# Reviewing a minibinder against a Bacteroidota response regulator

A methionine on one of the target's helices was the most distinctive residue of this site, with all three helices of the starting binder gathered around it. The target was a Bacteroidota response regulator with a CheY-like receiver domain and a helix-turn-helix DNA-binding domain, and the binder was a 70-residue miniprotein. None of these binders was made or assayed, so every structure and binding effect here is a computed prediction.

Target sequence: MSNPIKLFIVDDHQMLIEGIKSLLQDETTIKIVGTATTAELCKQFFIAQSADVVFMDINLPDMSGIDLTKFLIEKYPNLNIIALSTFTQGTYVRKMIENGAKGYLLKNASKFEILKAIETVKSGQKYLTPEAEEALKYEINLQKKLPKITKREKEVLILIVEGLTNNQIAEKLFISIDTVDSHRKNLYSKLNVNNTAMLIGFVNENKFLDS

Starting binder: MEDPEYAFFFRLFEPRFPKDPELYRRFEAALRKEYEAYMEFRRRGGENDPEARRRLEEAYREFEAVLKQA

Backbone model:
């Protein structure tokens, strides 16, 4: 008889945690070893205790689950983290995977998918639902297609989106108005737009500054 | 309403669903009330709103009471 897989659950919704416990109550292959409603409580558990798999909510009150994933994997490289999320936004999927998560489930997953994910990541494989996998693929391709801009151009772009004038940008960045104009023109060229309205539209449409 | 997160949340409790129809109705109502309290708690900034937290805790206790009867 093999030892059960040790599962830890971190989610800011206590009743959701209770629901997962209810769903898994008859599964002899899985043991829930702890739960937390905050990132801090999760960190405290792992100081003295261990788990095989973590269900990680992205939206935690004190720290994002994306950042918590990075923290935990850096300290505990063998920990298997499965994101549990309401939406399949490719940015979130990419960030979780880059920070060391081995799985990504949606909060519409069946019991079978939940069990499959746990077993799959424990075995050393990644588990993404087909929807999360497609979102990740789209996100990666979108990132490859986005134009590259310099650090200085990015600083100017952020301030343009905030509504600052060239004079205000020049003052804030301690550069000449002519230099701001040069950066703005380079942005127009690199982003293939003709005016400020189109520039702002490009940024919002492509989530260009949401990185 | 067709809220996928609520549907998932509701189905987590399937092993605990009461068989008695009246108790099931109360169970379902209490679970929806708790979910709505949680959504309000998040909308109000979570731990930064003591009233929203208190309402969430109340809804949780009401659900627990129904669950113990099941």
């Amino acid at each position: 008889m093999s030892n059960p897989i040790k599962l830890f659950i971190v989610d800011d919704h206590q009743m959701l945690i209770e629901g997962i416990k209810s769903l898994l109550q008859d599964e002899t292959t899985i043991k829930i070893v702890g739960t937390a409603t905050t990132a801090e409580l999760c960190k405290q558990f792992f100081i003295a205790q261990s788990a095989d798999v973590v269900f990680m909510d992205i939206n935690l009150p004190d720290m994002s689950g994306i950042d918590l994933t990075k923290f935990l994997i850096e300290k505990y490289p063998n920990l298997n983290i499965i994101a549990l999320s309401t939406f399949t936004q490719g940015t979130y999927v990419r960030k979780m995977i880059e920070n060391g998560a081995k799985g990504y489930l949606l909060k519409n997953a069946s019991k079978f998918e939940i069990l499959k994910a746990i077993e799959t990541v424990k075995s050393g494989q990644k588990y993404l639902t087909p929807e999360a996998e497609e979102a990740l693929k789209y996100e990666i391709n979108l990132q490859k297609k986005l134009p590259k801009i310099t650090k200085r151009e990015k600083e100017v772009l952020i301030l343009i989106v905030e509504g600052l004038t060239n004079n205000q940008i020049a003052e804030k960045l301690f550069i000449s108005i002519d230099t701001v104009d040069s950066h703005r023109k380079n942005l127009y060229s690199k982003l293939n737009v003709n005016n400020t309205a189109m520039l702002i539209g490009f940024v919002n449409e492509n989530k260009f500054l949401d990185s | 309403m067709e809220d996928p997160e609520y549907a998932f949340f509701f189905r987590l409790f399937e092993p605990r669903f009461p068989k008695d129809p009246e108790l099931y109705r109360r169970f379902e109502a209490a679970l929806r009330k708790e979910y709505e309290a949680y959504m309000e708690f998040r909308r109000r900034g979570g731990e930064n709103d003591p009233e929203a937290r208190r309402r969430l805790e109340e809804a949780y206790r009401e659900f627990e009471a129904v669950l113990k009867q099941a």

That methionine was Met15. The binder's first helix lay along the target from Met15 to Leu23 and reached the loop spanning Lys107 to Ala109. Its second helix faced the target's Asp12 and His13, and its third met Gln14 and Met15. Each trial was compared with the parent sequence, meaning the best design up to that point. All mutations were in the binder.

## Pro4→Ser + Tyr35→Ala

Pro4, in the first helix, only grazed the target's Lys107, and Tyr35, in the second, had no consistent contact. The predicted verdict on the pair was unchanged binding, and the parent sequence stayed. Ser4 made no lasting contact and Ala35 just brushed the target's Met15. Neither original side chain appeared to be contributing much.

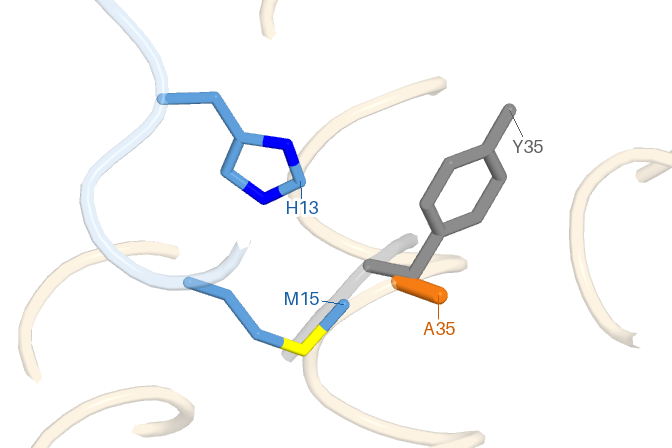
Tyr35→Ala near the target's His13 and Met15, with the old side chain in gray, the new one in orange and target residues in blue. Here and below, any dashes link polar atoms that lie close in one sampled model; the description keeps to bonds found in a majority of the models.

## Phe8→Thr

Phe8, in the first helix, nestled against the target's Leu16, Lys107, Asn108, Ala109 and Ile114. Modelled in complex with the target, the threonine variant was seemingly a weaker binder and was dropped. Thr8 reached only Asn108. A short, polar side chain probably could not cover the nonpolar surface that the ring had spanned.

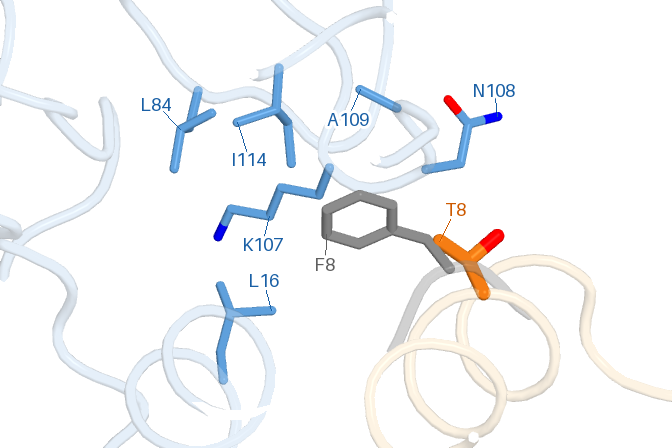
Phe8→Thr with the target's Leu16, Leu84, Lys107, Asn108, Ala109 and Ile114.

## Leu12→Val

One turn along, the binder's Leu12 lay against the target's Leu16, Gly19, Ile20 and Leu23, with backbone hydrogen bonds to Ser22 and Leu23. The variant was predicted to preserve affinity and was not adopted. Val12 lost those bonds but still covered Gly19 and Leu23, which suggested that a smaller hydrophobic group could do the essential work.

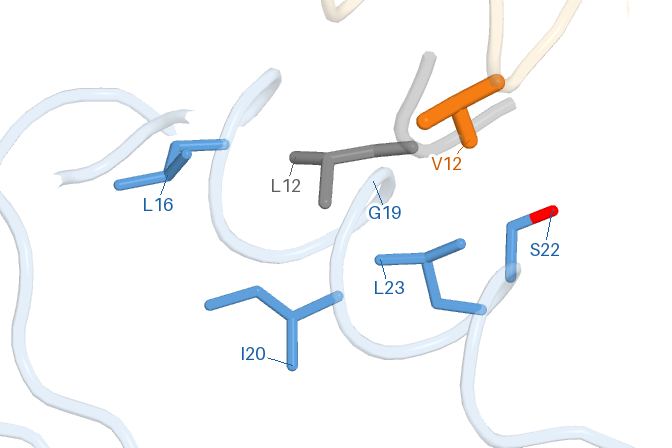
Leu12→Val with the target's Leu16, Gly19, Ile20, Ser22 and Leu23.

## Phe9→Ile

Phe9, also in the first helix, touched the target's His13, Met15 and Leu16. With isoleucine there, predicted binding went up, and the variant became the parent sequence.

Ile9 touched only Leu16. The binder's Glu5, however, now rested against Leu16 and formed a salt bridge with the target's Lys107, though it also came near the like-charged Asp11. Removing the bulky ring may have let this end of the helix settle more favorably.

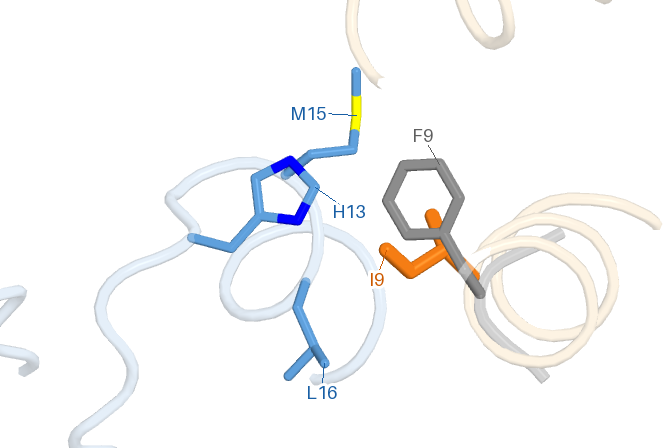
Phe9→Ile with the target's His13, Met15 and Leu16.

## Glu34→Tyr

Glu34, in the second helix, hydrogen-bonded to the target's His13 and leaned on both His13 and Met15. The mutant's predicted binding was greatly diminished, and it was rejected. Tyr34 kept only the Met15 contact, while the binder's Glu5 lost its packing against Leu16 and Lys107. A carboxylate is a good partner for a histidine ring, and tyrosine apparently could not bring its hydroxyl to the same place.

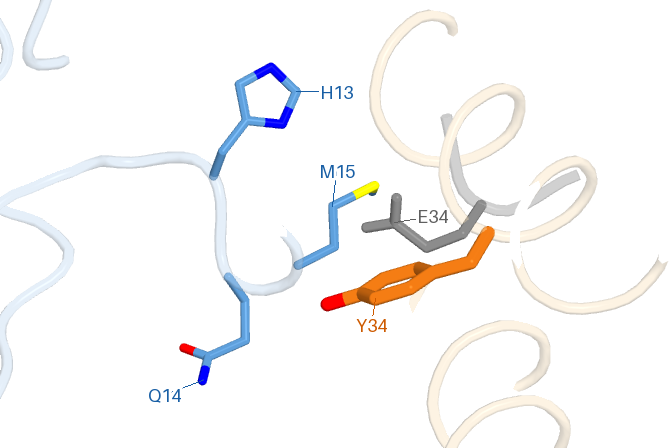
Glu34→Tyr with the target's His13, Gln14 and Met15.

## Phe8→Leu + Phe63→Gln

In this parent sequence, Phe8 touched the target's Leu16, Leu84, Lys107, Asn108 and Ile114, while Phe63, in the third helix, rested on Met15. The computed verdict was sharply reduced binding, so neither mutation was kept.

Leu8 held on to Lys107 and Asn108 but missed the hydrophobic residues, and Gln63 still met Met15. The loss at position 8 echoed the threonine trial, but a polar group beside methionine could also have been costly, and the two effects could not be separated.

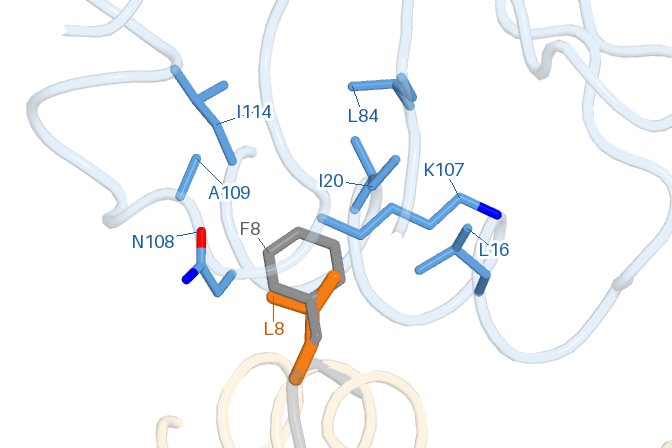
Phe8→Leu with the target's Leu16, Ile20, Leu84, Lys107, Asn108, Ala109 and Ile114.

## Tyr60→Lys

Tyr60, in the third helix, lay across the target's Gln14, Met15 and Glu18. In the modelled complex the lysine variant looked like a weaker binder, and it was set aside. Lys60 found no stable partner, despite the nearby negative charge of Glu18. A flexible chain was probably a poor substitute for a broad, flat ring.

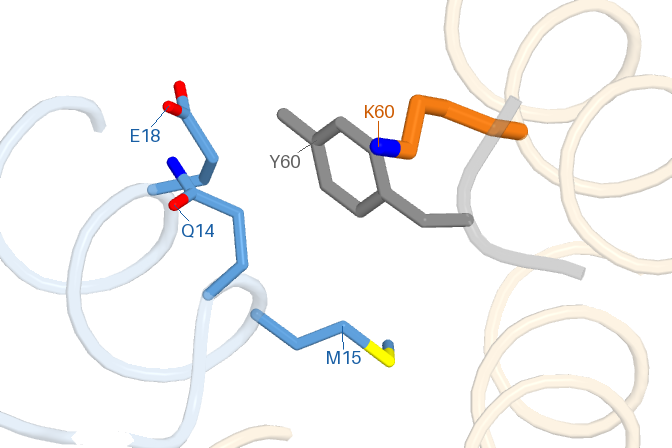
Tyr60→Lys with the target's Gln14, Met15 and Glu18.

## Glu64→Met

Glu64, a turn further along the third helix, had no consistent contact with the target. The mutation was predicted to enhance affinity and joined Ile9 in the parent sequence. Met64 settled against the target's Glu18, and the binder's Tyr60 gained a hydrogen bond to that same residue. Methionine plausibly helped by covering the glutamate's hydrocarbon stem while removing a negative charge from its neighborhood.

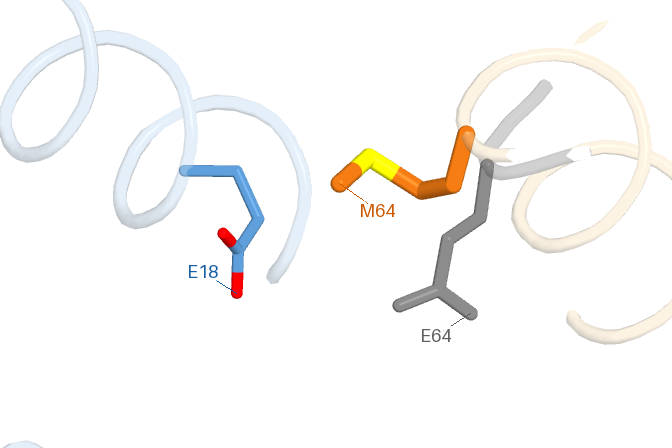
Glu64→Met with the target's Glu18.

## Phe8→Tyr + Arg42→Gln

Phe8 still sat among the target's Leu16, Leu84, Lys107, Asn108 and Ile114, and Arg42, in the second helix, formed a salt bridge with Asp12. Predicted binding was flat against the parent sequence, which remained in place.

Tyr8 lost Leu84 and Ile114, but kept the other contacts and hydrogen-bonded to the backbone of Ala109. Gln42 replaced the salt bridge with a hydrogen bond to Asp12. Each new residue seemed to preserve enough of its predecessor's role, although opposing effects could have cancelled.

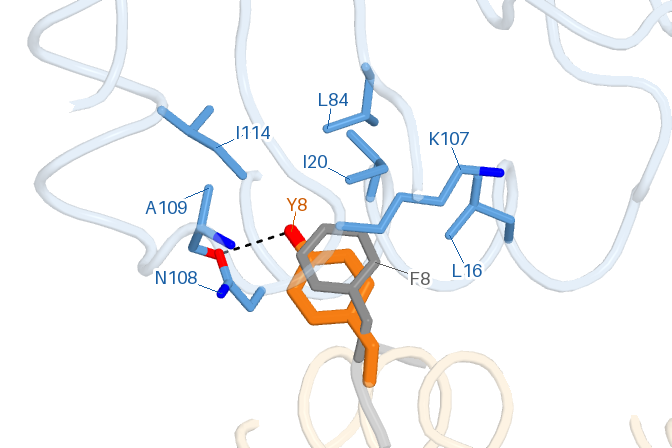
Phe8→Tyr with the target's Leu16, Ile20, Leu84, Lys107, Asn108, Ala109 and Ile114.

## Arg16→Leu + Tyr60→Phe

The binder's Arg16, in the first helix, hydrogen-bonded to the target's Gln25, while Tyr60 covered Gln14, Met15 and Glu18 and bonded to Glu18. The double mutant preserved binding in the prediction and was not carried forward. The binder's new Leu16 only skimmed Ser22, and Phe60 retained the tyrosine's packing. Both hydrogen bonds were gone, suggesting that the ring at position 60 mattered more than its hydroxyl.

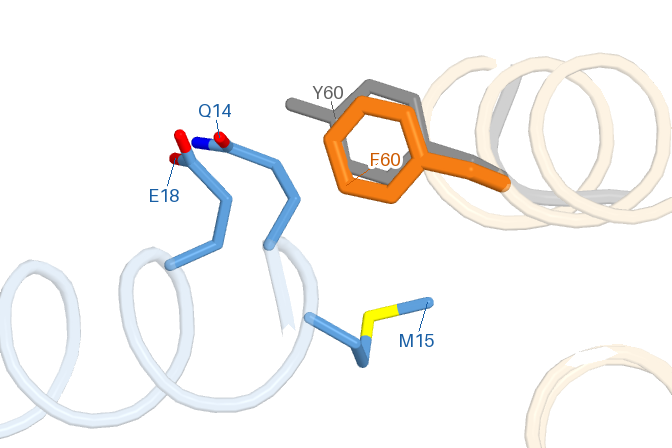
Tyr60→Phe with the target's Gln14, Met15 and Glu18.

## Tyr38→Glu + Tyr60→Met

Tyr38, in the second helix, hydrogen-bonded to the target's Asp12 and lay against Asp12 and His13. Tyr60 held its place over Gln14, Met15 and Glu18. The predicted verdict was much reduced binding, and the pair was discarded.

Glu38 touched only His13, and Met60 only Gln14. Glutamate could not normally donate a hydrogen bond to aspartate and might repel it, while position 60 had again lost its ring. Either mutation, or both, could have caused the drop.

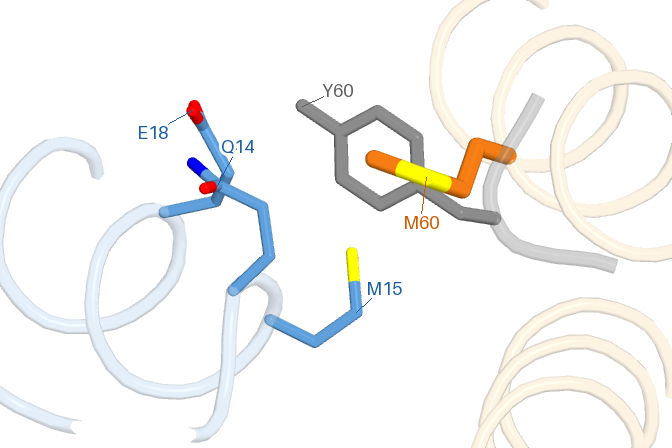
Tyr60→Met with the target's Gln14, Met15 and Glu18.

## Glu34→Thr

Glu34 still bonded to the target's His13 and pressed against His13 and Met15. Modelled with the target, the threonine variant was seemingly a far weaker binder, and the parent sequence stood. Thr34 kept Met15 but lost His13, just as Tyr34 had. With a large and a small replacement faring alike, the likeliest common cause was the missing glutamate–histidine interaction.

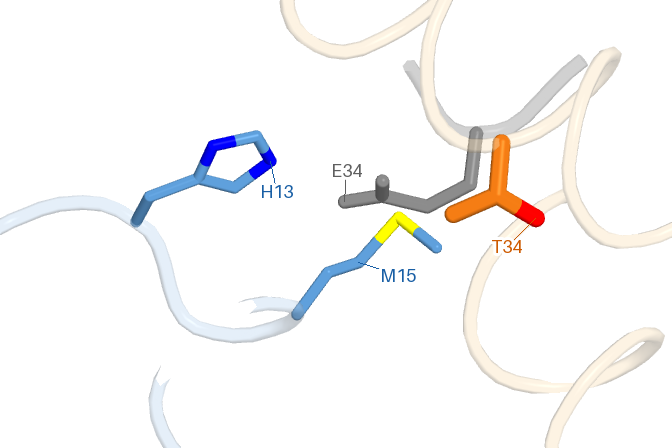
Glu34→Thr with the target's His13 and Met15.

## Leu12→Met

The binder's Leu12 by now contacted the target's Gly19, Ile20 and Leu23. The mutation was computed to be affinity-preserving and was not retained. Met12 touched the same residues. Glycine leaves an open patch on a helix surface, and this one appeared to accept several shapes of aliphatic side chain.

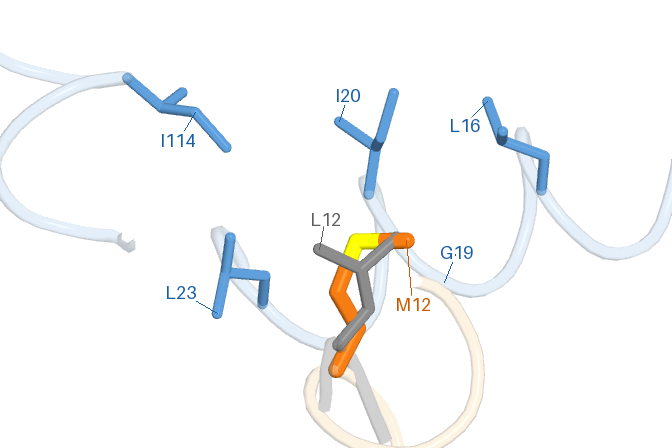
Leu12→Met with the target's Leu16, Gly19, Ile20, Leu23 and Ile114.

## Phe13→Tyr + Tyr35→Trp

Phe13, in the first helix, stretched over the target's Met15, Glu18, Gly19 and Ser22, and Tyr35 now leaned on His13. Predicted binding stayed level with the parent sequence, so neither mutation was taken up.

Tyr13 hydrogen-bonded to the backbone of Met15 and Gly19 but left Ser22, and Trp35 still touched His13. The binder's Tyr60 lost its bond to Glu18. The new hydrogen bonds brought no net gain, perhaps because they only offset these losses.

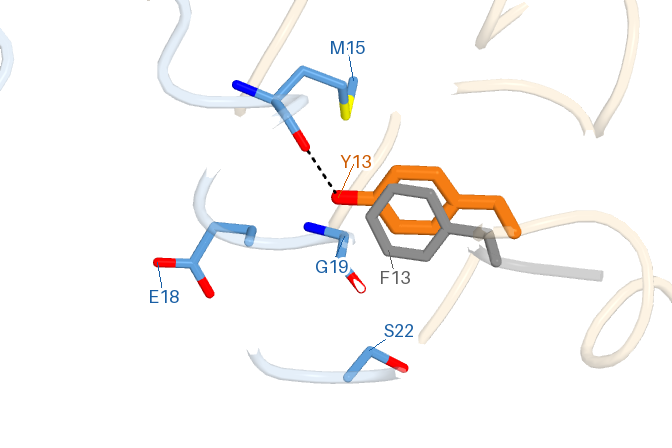
Phe13→Tyr with the target's Met15, Glu18, Gly19 and Ser22.

## Leu12→Met + Arg16→Leu

Leu12 covered the target's Gly19, Ile20 and Leu23, and Arg16 bonded to Gln25. The mutant's expected binding was preserved, leaving the parent sequence as it was. Met12 reproduced leucine's contacts, while the leucine at position 16 made only glancing contact with Ser22 and Gln25. Since Leu12→Met had been neutral alone, the arginine's hydrogen bond was probably dispensable.

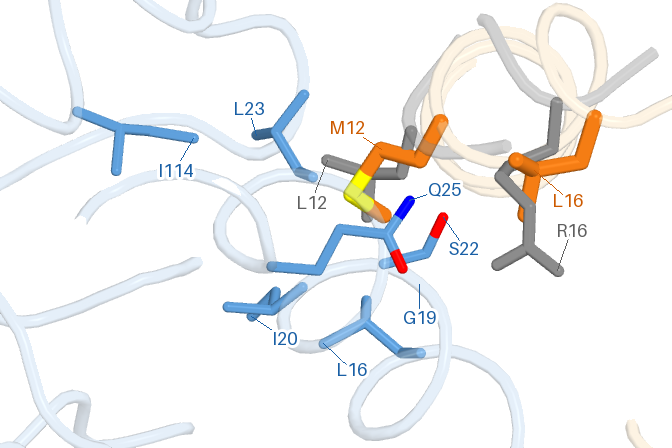
Leu12→Met + Arg16→Leu with the target's Leu16, Gly19, Ile20, Ser22, Leu23, Gln25 and Ile114.

## Phe13→Leu + Arg42→Asn

Phe13 spanned the target's Met15, Glu18, Gly19 and Ser22, and Arg42 paired with Asp12. The computed verdict was unchanged binding, and the variant was passed over. Leu13 kept Met15 and Gly19, and Asn42 scarcely reached Asp12. This suggested that position 13 did not need a ring, and that the salt bridge added little.

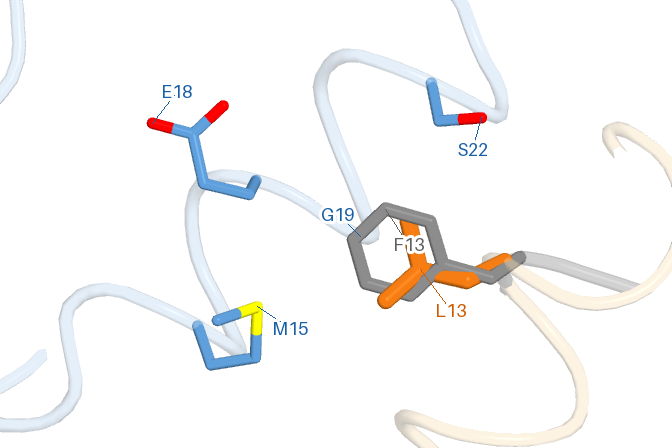
Phe13→Leu with the target's Met15, Glu18, Gly19 and Ser22.

## Tyr35→Phe + Gln69→Glu

Tyr35 rested on the target's His13, while Gln69, near the end of the third helix, had no regular contact. In the modelled complex the variant appeared to be a stronger binder, and it became the parent sequence.

Phe35 kept the His13 contact and Glu69 stayed clear of the target. The binder's Ile9 gained Met15, but it had also done so in variants predicted to be weaker. The contacts did not explain the improvement, and neither mutation could be credited alone.

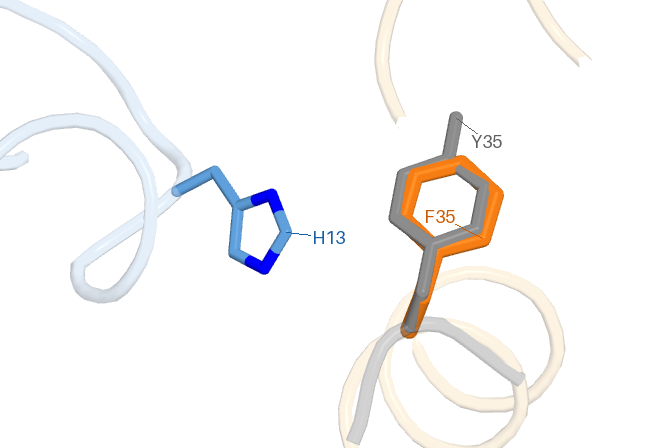
Tyr35→Phe with the target's His13.

## The resulting design

The best design overall carried Phe9→Ile + Tyr35→Phe + Glu64→Met + Gln69→Glu. It was predicted to bind far better than the starting design, and its interface was modelled with confidence.

Final binder: MEDPEYAFIFRLFEPRFPKDPELYRRFEAALRKEFEAYMEFRRRGGENDPEARRRLEEAYREFMAVLKEA

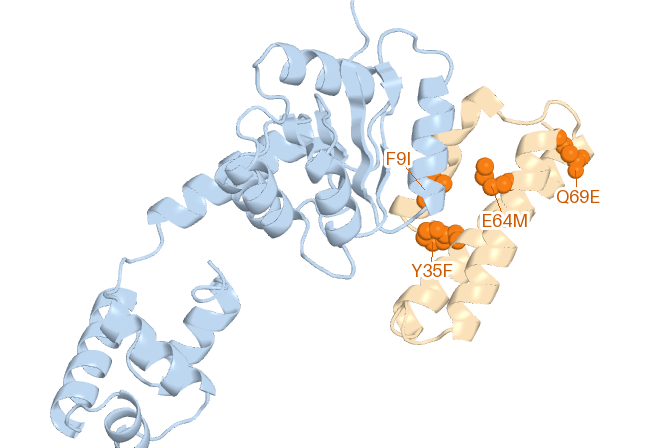
The whole final complex, with the target in pale blue, the binder in pale orange and the side chains that differ from the start as orange spheres.

## What this target wants from a binder

The predictions favored a glutamate at binder position 34, hydrogen-bonded to the target's His13. They also favored two aromatic rings, either phenylalanine or tyrosine: one at position 8, between the target's Leu16 and the Lys107 loop, and one at position 60, across Gln14, Met15 and Glu18. Isoleucine was preferred to phenylalanine at position 9, beside Leu16, and methionine to glutamate at position 64, beside Glu18.

Positions 12 and 13, over the target's Gly19, accepted several largely hydrophobic side chains, and the arginines at 16 and 42 appeared replaceable. Phe35 and Glu69 were favored only as a pair. Tyr38, against the target's Asp12, and Phe63, against Met15, were changed only within double mutants that fared badly, so keeping them was the cautious reading.

The predictions argued against replacing Glu34, giving up the ring at position 8 or 60, and, less certainly, placing acidic side chains near the target's Asp12 or Glu18.